# Swapping side chains on a nanobody against a FlgN family protein

The target, a FlgN family protein from Eubacteriales: MNGTPEGYIQRLVEISKKKMDCLKSILSLTRAQTEAISEEGMDGLQSLIDQKQSKIDEINGLDEEFNACFTALKQKLGVKSLDEAGTLGIKGVKELQSLVSKIMGLLKEISEVERSNKEKANSLLSFLGAKIREIREGRKVSSAYSPAASLSPPSYFIDQKK

The starting nanobody: DVQLVESGGGLVQAGGSLGLSCAASGTIRYIEYMGWYRQAPGKQREMVATSSTFDFALYADSAKGRFTISRDNAKNTVYLQMNSLKPEDTAVYYCNYNGFDNKYGILDYWGQGTQVTVSS

The site is mostly helical. It includes the target's hydrophobic Ile26, Ile56, Phe66, Phe70, Val100, Met104 and Leu107, along with its charged Lys19, Asp63, Lys74, Lys108 and Glu114. Residues are numbered sequentially along each chain, not by an antibody scheme. All structures and outcomes here are computed, and none has been checked by experiment.

Each variant is built on the parent sequence, the best design so far, and compared with it.

## N102T

Problem: In the model, does N102T tighten or loosen the complex?

Solution: Neither; predicted binding is about the same. In CDR3, Asn102 grazes the target around Gln53 and Asn60. Threonine makes a backbone hydrogen bond with target Gln53 to no evident benefit, and is not kept.

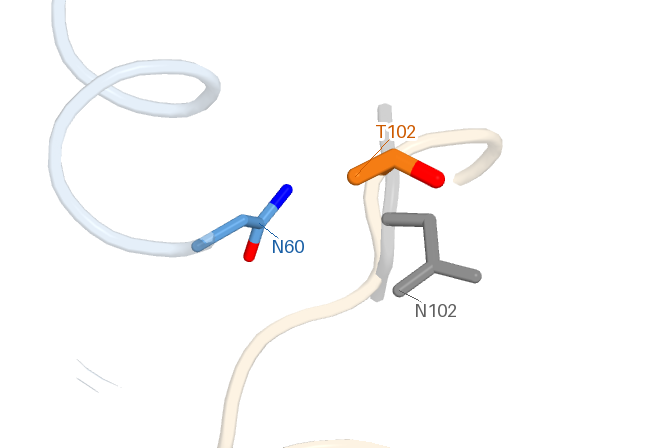
N102T beside target Asn60, with the old side chain gray, the new one orange and the target blue. Only one of the repeated predictions is pictured each time, with dashes for its possible hydrogen bonds; only those that persist from model to model count as bonds in the text.

## N98E and I106Q

Problem: Is this pair beneficial, detrimental or neutral?

Solution: Detrimental, by prediction. In the parent sequence, Asn98 hydrogen-bonds to target Ser111, and Ile106 rests against target Ile110, Ser111 and Glu114. Added charge and lost hydrophobic surface may suit this helix poorly, but the variant cannot be placed reliably and is dropped.

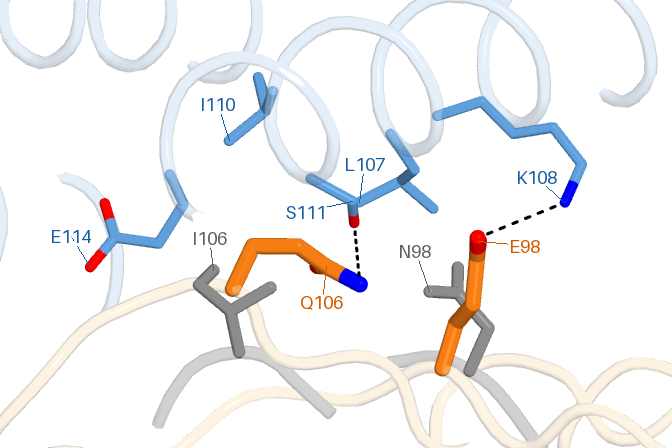
N98E and I106Q with target Ile110, Ser111 and Glu114.

## T50S, S52N and N96S

Problem: Do these swaps give the target a stronger partner?

Solution: Yes, a far stronger predicted partner. Ser50 keeps threonine's contact with target Met104, Asn52 brushes target Phe66 where serine had no steady partner, and Ser96 gives up a hydrogen bond to target Lys108.

The pose shifts. Binder Phe56 gains target Gln97 and binder Tyr104 gains target Lys118 and Phe157, while binder Phe100 leaves target Leu23 and Leu107. Reseating may explain the gain, though no single swap can be credited. All three are carried forward.

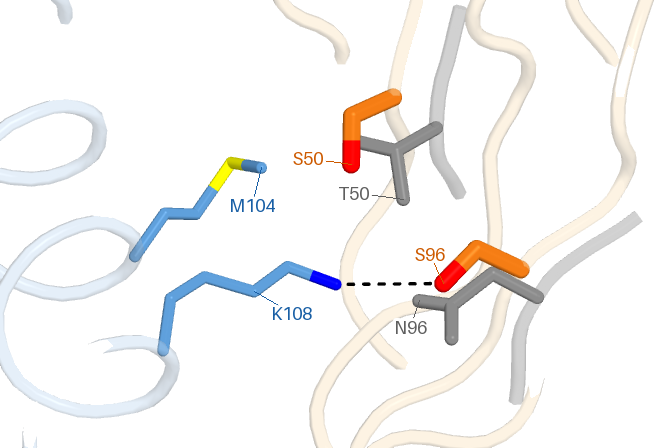
T50S and N96S with target Met104 and Lys108.

## Y104F and L107V

Problem: How does binding shift, if at all, with these swaps?

Solution: It shifts downward in the model. Binder Tyr104 lies against target Lys118 and Phe157, and binder Leu107 against target Glu114 and Arg115. Their replacements only skim the target, perhaps for want of the hydroxyl or the longer reach. Neither is kept.

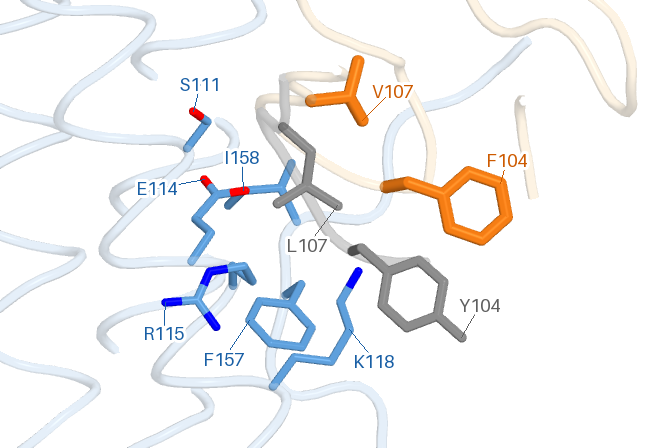
Y104F and L107V with target Glu114, Arg115, Lys118 and Phe157.

## D55Y

Problem: Does D55Y affect binding?

Solution: It seems to: predicted binding weakens greatly. Asp55 in CDR2 sits lightly by target Phe70 and Lys74, and its charge may complement the lysine. With bulky, neutral tyrosine, no dependable pose emerges, and aspartate stays.

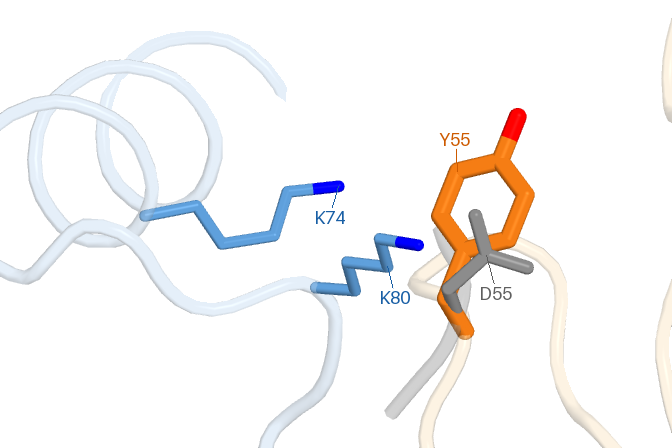
D55Y with target Lys74 and Lys80.

## F54Y, A57W and Y104K

Problem: Does this trio tighten or loosen the modelled complex?

Solution: It loosens the modelled complex sharply and is discarded. In the parent sequence, Phe54 meets target Asp63, Phe66 and Asn67, Ala57 grazes target Asp83, and Tyr104 lies against target Lys118 and Phe157. Crowding by tryptophan or repulsion between lysines is plausible, but there is no trustworthy pose to check.

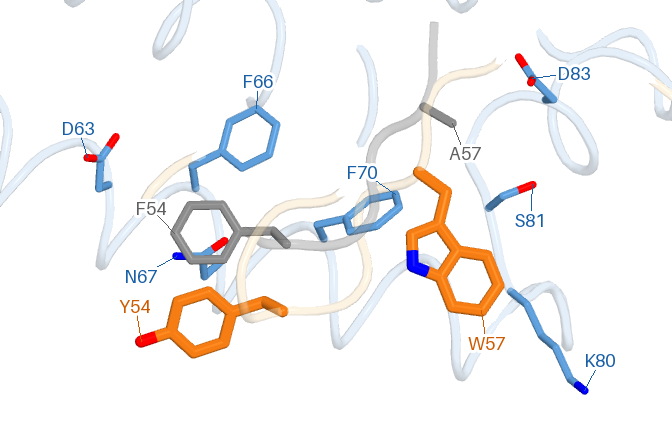
F54Y and A57W with target Asp63, Phe66, Asn67 and Asp83.

## D55L and N98Q

Problem: Which label fits this pair: beneficial, detrimental or neutral?

Solution: Strongly detrimental, by prediction. Leucine removes the charge near target Lys74, and glutamine lengthens a side chain that skims target Leu107, Lys108 and Ser111. The variant docks uncertainly and is dropped. The result echoes D55Y, although either swap could be responsible.

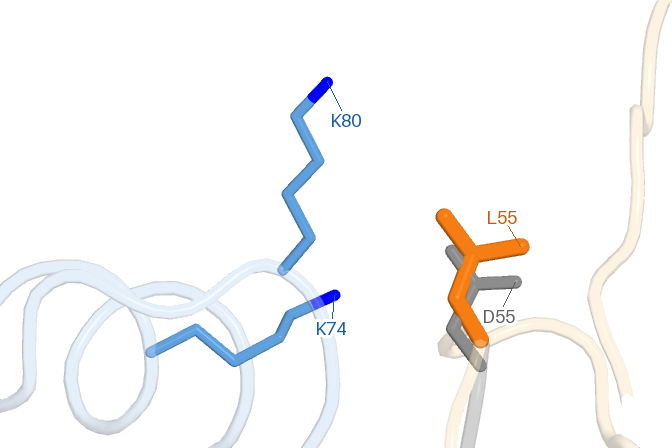
D55L, laid onto the earlier design's pose, with target Lys74 and Lys80.

## D101P

Problem: Does D101P make a stronger partner than the parent sequence?

Solution: No, a weaker one is predicted, so Asp101 stays. Its light touch on target Phe157 and Ile158 disappears. Binder Phe100 gains target Ile59, but binder Tyr104 loses target Lys118 and Phe157, and binder Leu107 loses target Glu114. Proline's rigid backbone may reshape CDR3.

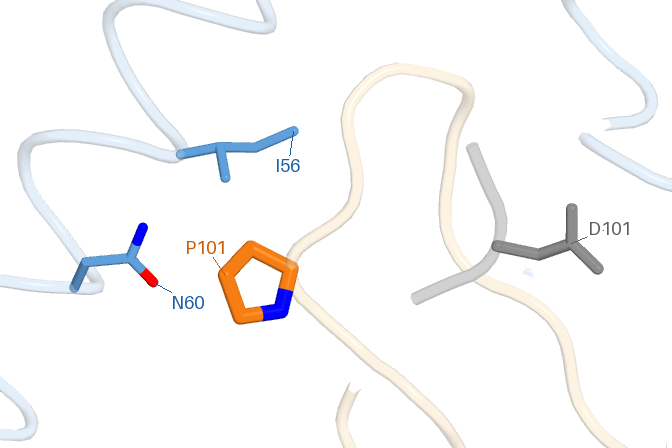
D101P, with the old binder laid onto the new pose, by target Ile56 and Asn60.

## Y59F and N102F

Problem: Which way, if any, do these swaps move binding?

Solution: Far downward, in the prediction. Tyr59 leans on target Asp83, and Asn102 now brushes the target from Phe157 to Gln160. Both swaps remove polar groups near acidic residues, which may be costly, but without a reliable pose the cause stays open. Neither is retained.

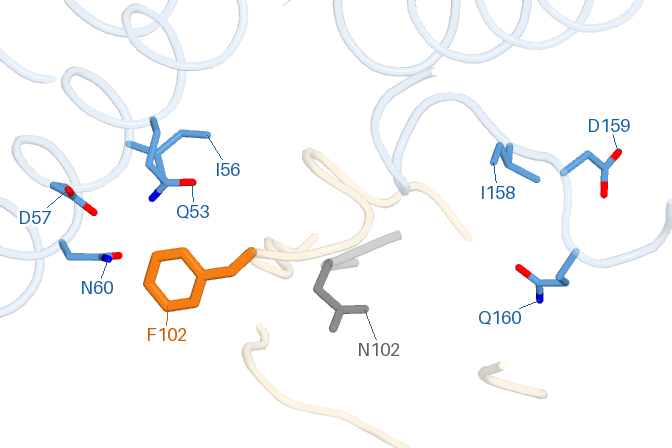
N102F with target Gln53, Ile56, Asn60 and Asp159.

## R29S, Y33M and L58Q

Problem: Do these swaps affect how the nanobody binds?

Solution: They seem to: computed binding weakens greatly, and they are dropped. Arg29 only grazes target Gln160, but Tyr33 covers target Met104 and Leu107, and Leu58 covers target Gln97, Val100, Ser101 and Met104. Disturbing that largely hydrophobic patch may be why no convincing pose appears.

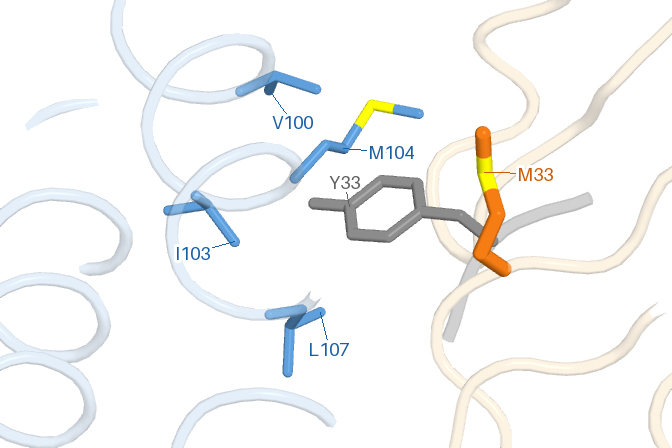
Y33M with target Val100, Ile103, Met104 and Leu107.

## Y30V, L58T and F100W

Problem: Is the modelled complex tighter or looser with this trio?

Solution: Much looser, by prediction, so the parent sequence stands. In a shifted pose, Trp100 reaches target Leu23, Ile26 and Ile59 as well as Ile56, which phenylalanine already meets. However, Val30 loses tyrosine's hydrogen bond to target Asp63, and Thr58 loses leucine's hold around target Val100. These shorter side chains may cost more than the larger ring adds.

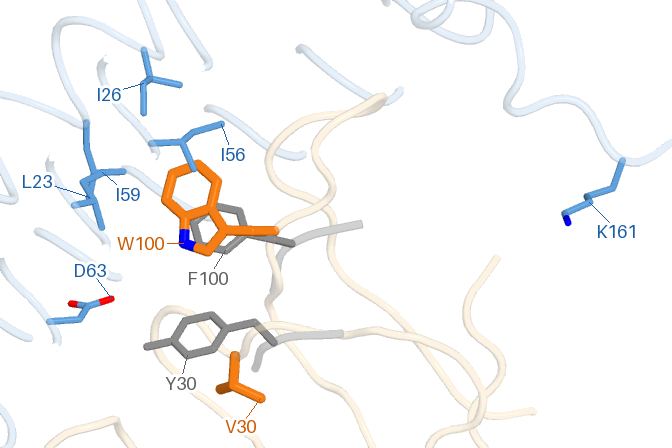
F100W and Y30V with target Ile26, Ile56, Asp63 and Lys161.

## G105T

Problem: Is G105T beneficial, detrimental or neutral?

Solution: Beneficial in the model, and it is carried forward. Gly105 hardly reaches target Glu114, whereas threonine has a side chain to rest against it. Binder Asn98 gains target Leu107, and binder Tyr104 trades target Lys118 and Phe157 for Gln53. A better-seated CDR3 may outweigh binder Tyr30's lost hydrogen bond to target Asp63.

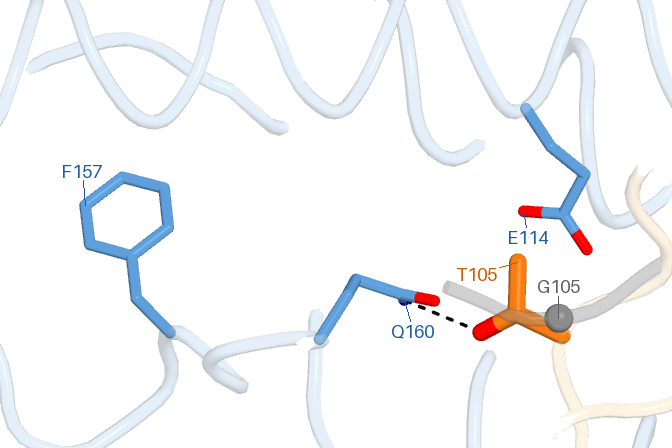
G105T with target Glu114, Phe157 and Gln160.

## F100W and I106L

Problem: Does this pair give the target a stronger partner?

Solution: Yes, a stronger predicted partner, and both swaps are kept. Trp100 retains target Ile56 and adds Ile26. Leu106 preserves isoleucine's contacts with target Leu107, Ile110 and Glu114 and adds Ser111. Binder Tyr30 regains its hydrogen bond, while binder Asn98 and Asp108 lose bonds to target Leu107 and Arg115. Fuller hydrophobic packing probably helps, though neither swap is tested alone.

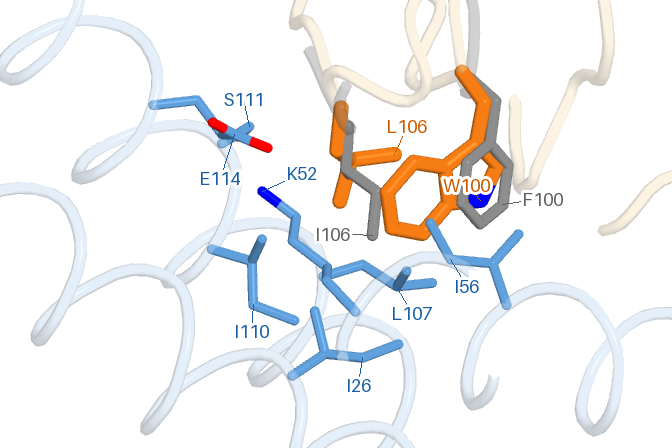
I106L and F100W with target Ile26, Ile56, Ile110 and Ser111.

## S50T

Problem: How does binding shift, if at all, with S50T?

Solution: Predicted binding barely shifts, and Ser50 stays. Both side chains sit against target Met104. The methyl group's lack of effect here suggests that T50S alone does not account for the earlier trio's gain.

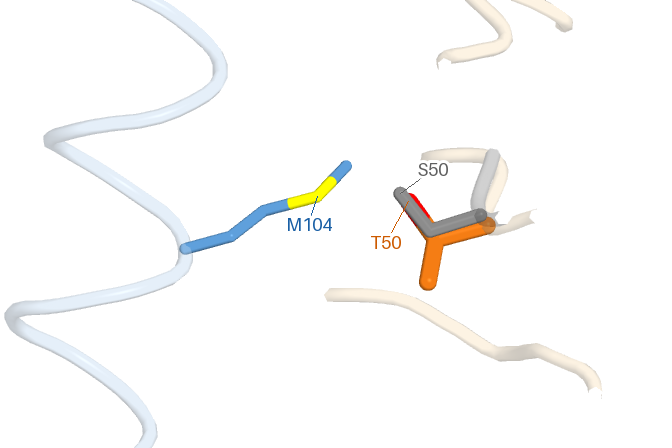
S50T with target Met104.

## S50F and W100F

Problem: Do these swaps affect binding?

Solution: They seem to: predicted binding weakens, and both are dropped. Phe50 still meets target Met104, but Phe100 loses target Ile26. Binder Asp55 gains a salt bridge to target Lys74, while binder Phe54 loses target Phe66 and Lys74, and binder Phe56 loses target Leu96. The smaller ring at 100, added bulk in CDR2, or both may be responsible.

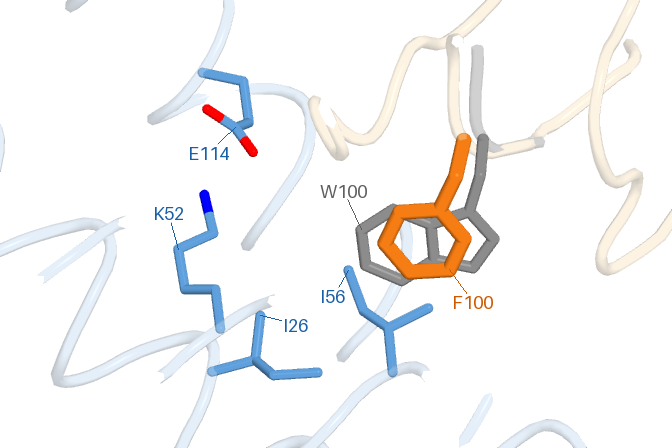
W100F with target Ile26, Lys52, Ile56 and Glu114.

## What the predictions favor

The best design carries T50S, S52N, N96S, F100W, G105T and I106L. Its interface is modelled confidently, and it is predicted to bind far better than the start.

Its sequence: DVQLVESGGGLVQAGGSLGLSCAASGTIRYIEYMGWYRQAPGKQREMVASSNTFDFALYADSAKGRFTISRDNAKNTVYLQMNSLKPEDTAVYYCSYNGWDNKYTLLDYWGQGTQVTVSS

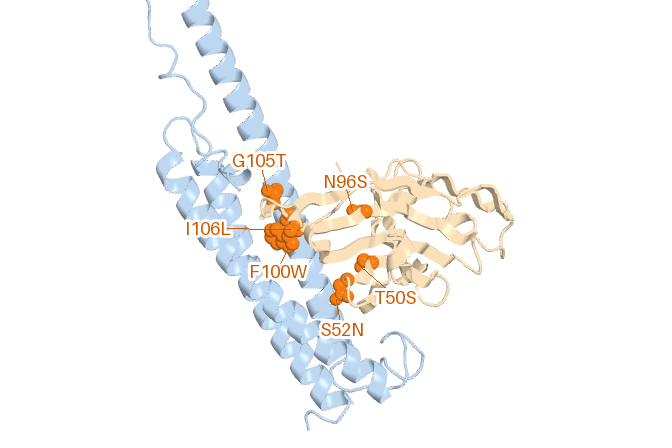
The whole final complex, with the target pale blue, the binder pale orange and the changed side chains as orange spheres.

The predictions favor aromatic and aliphatic side chains spread across the helices. Binder Phe54 and Phe56 cover the area around target Phe66 and Phe70, while binder Tyr33 and Leu58 share target Met104, where serine or threonine serves at binder position 50. In CDR3, they favor Trp100 against target Ile26 and Ile56, together with Leu106 against target Ile110 and Thr105 against target Glu114. Polar links complete the interface: binder Tyr30, Glu32 and Asp108 pair with target Asp63, Lys19 and Ser111, respectively.

In the binder, the predictions disfavor tyrosine in place of Asp55 and proline at 101. Less certainly, because the swaps come in groups, they also disfavor polar replacements for the hydrophobic side chains at 58 and 106, longer side chains at 98, and giving up Tyr30, Tyr33 or Tyr104.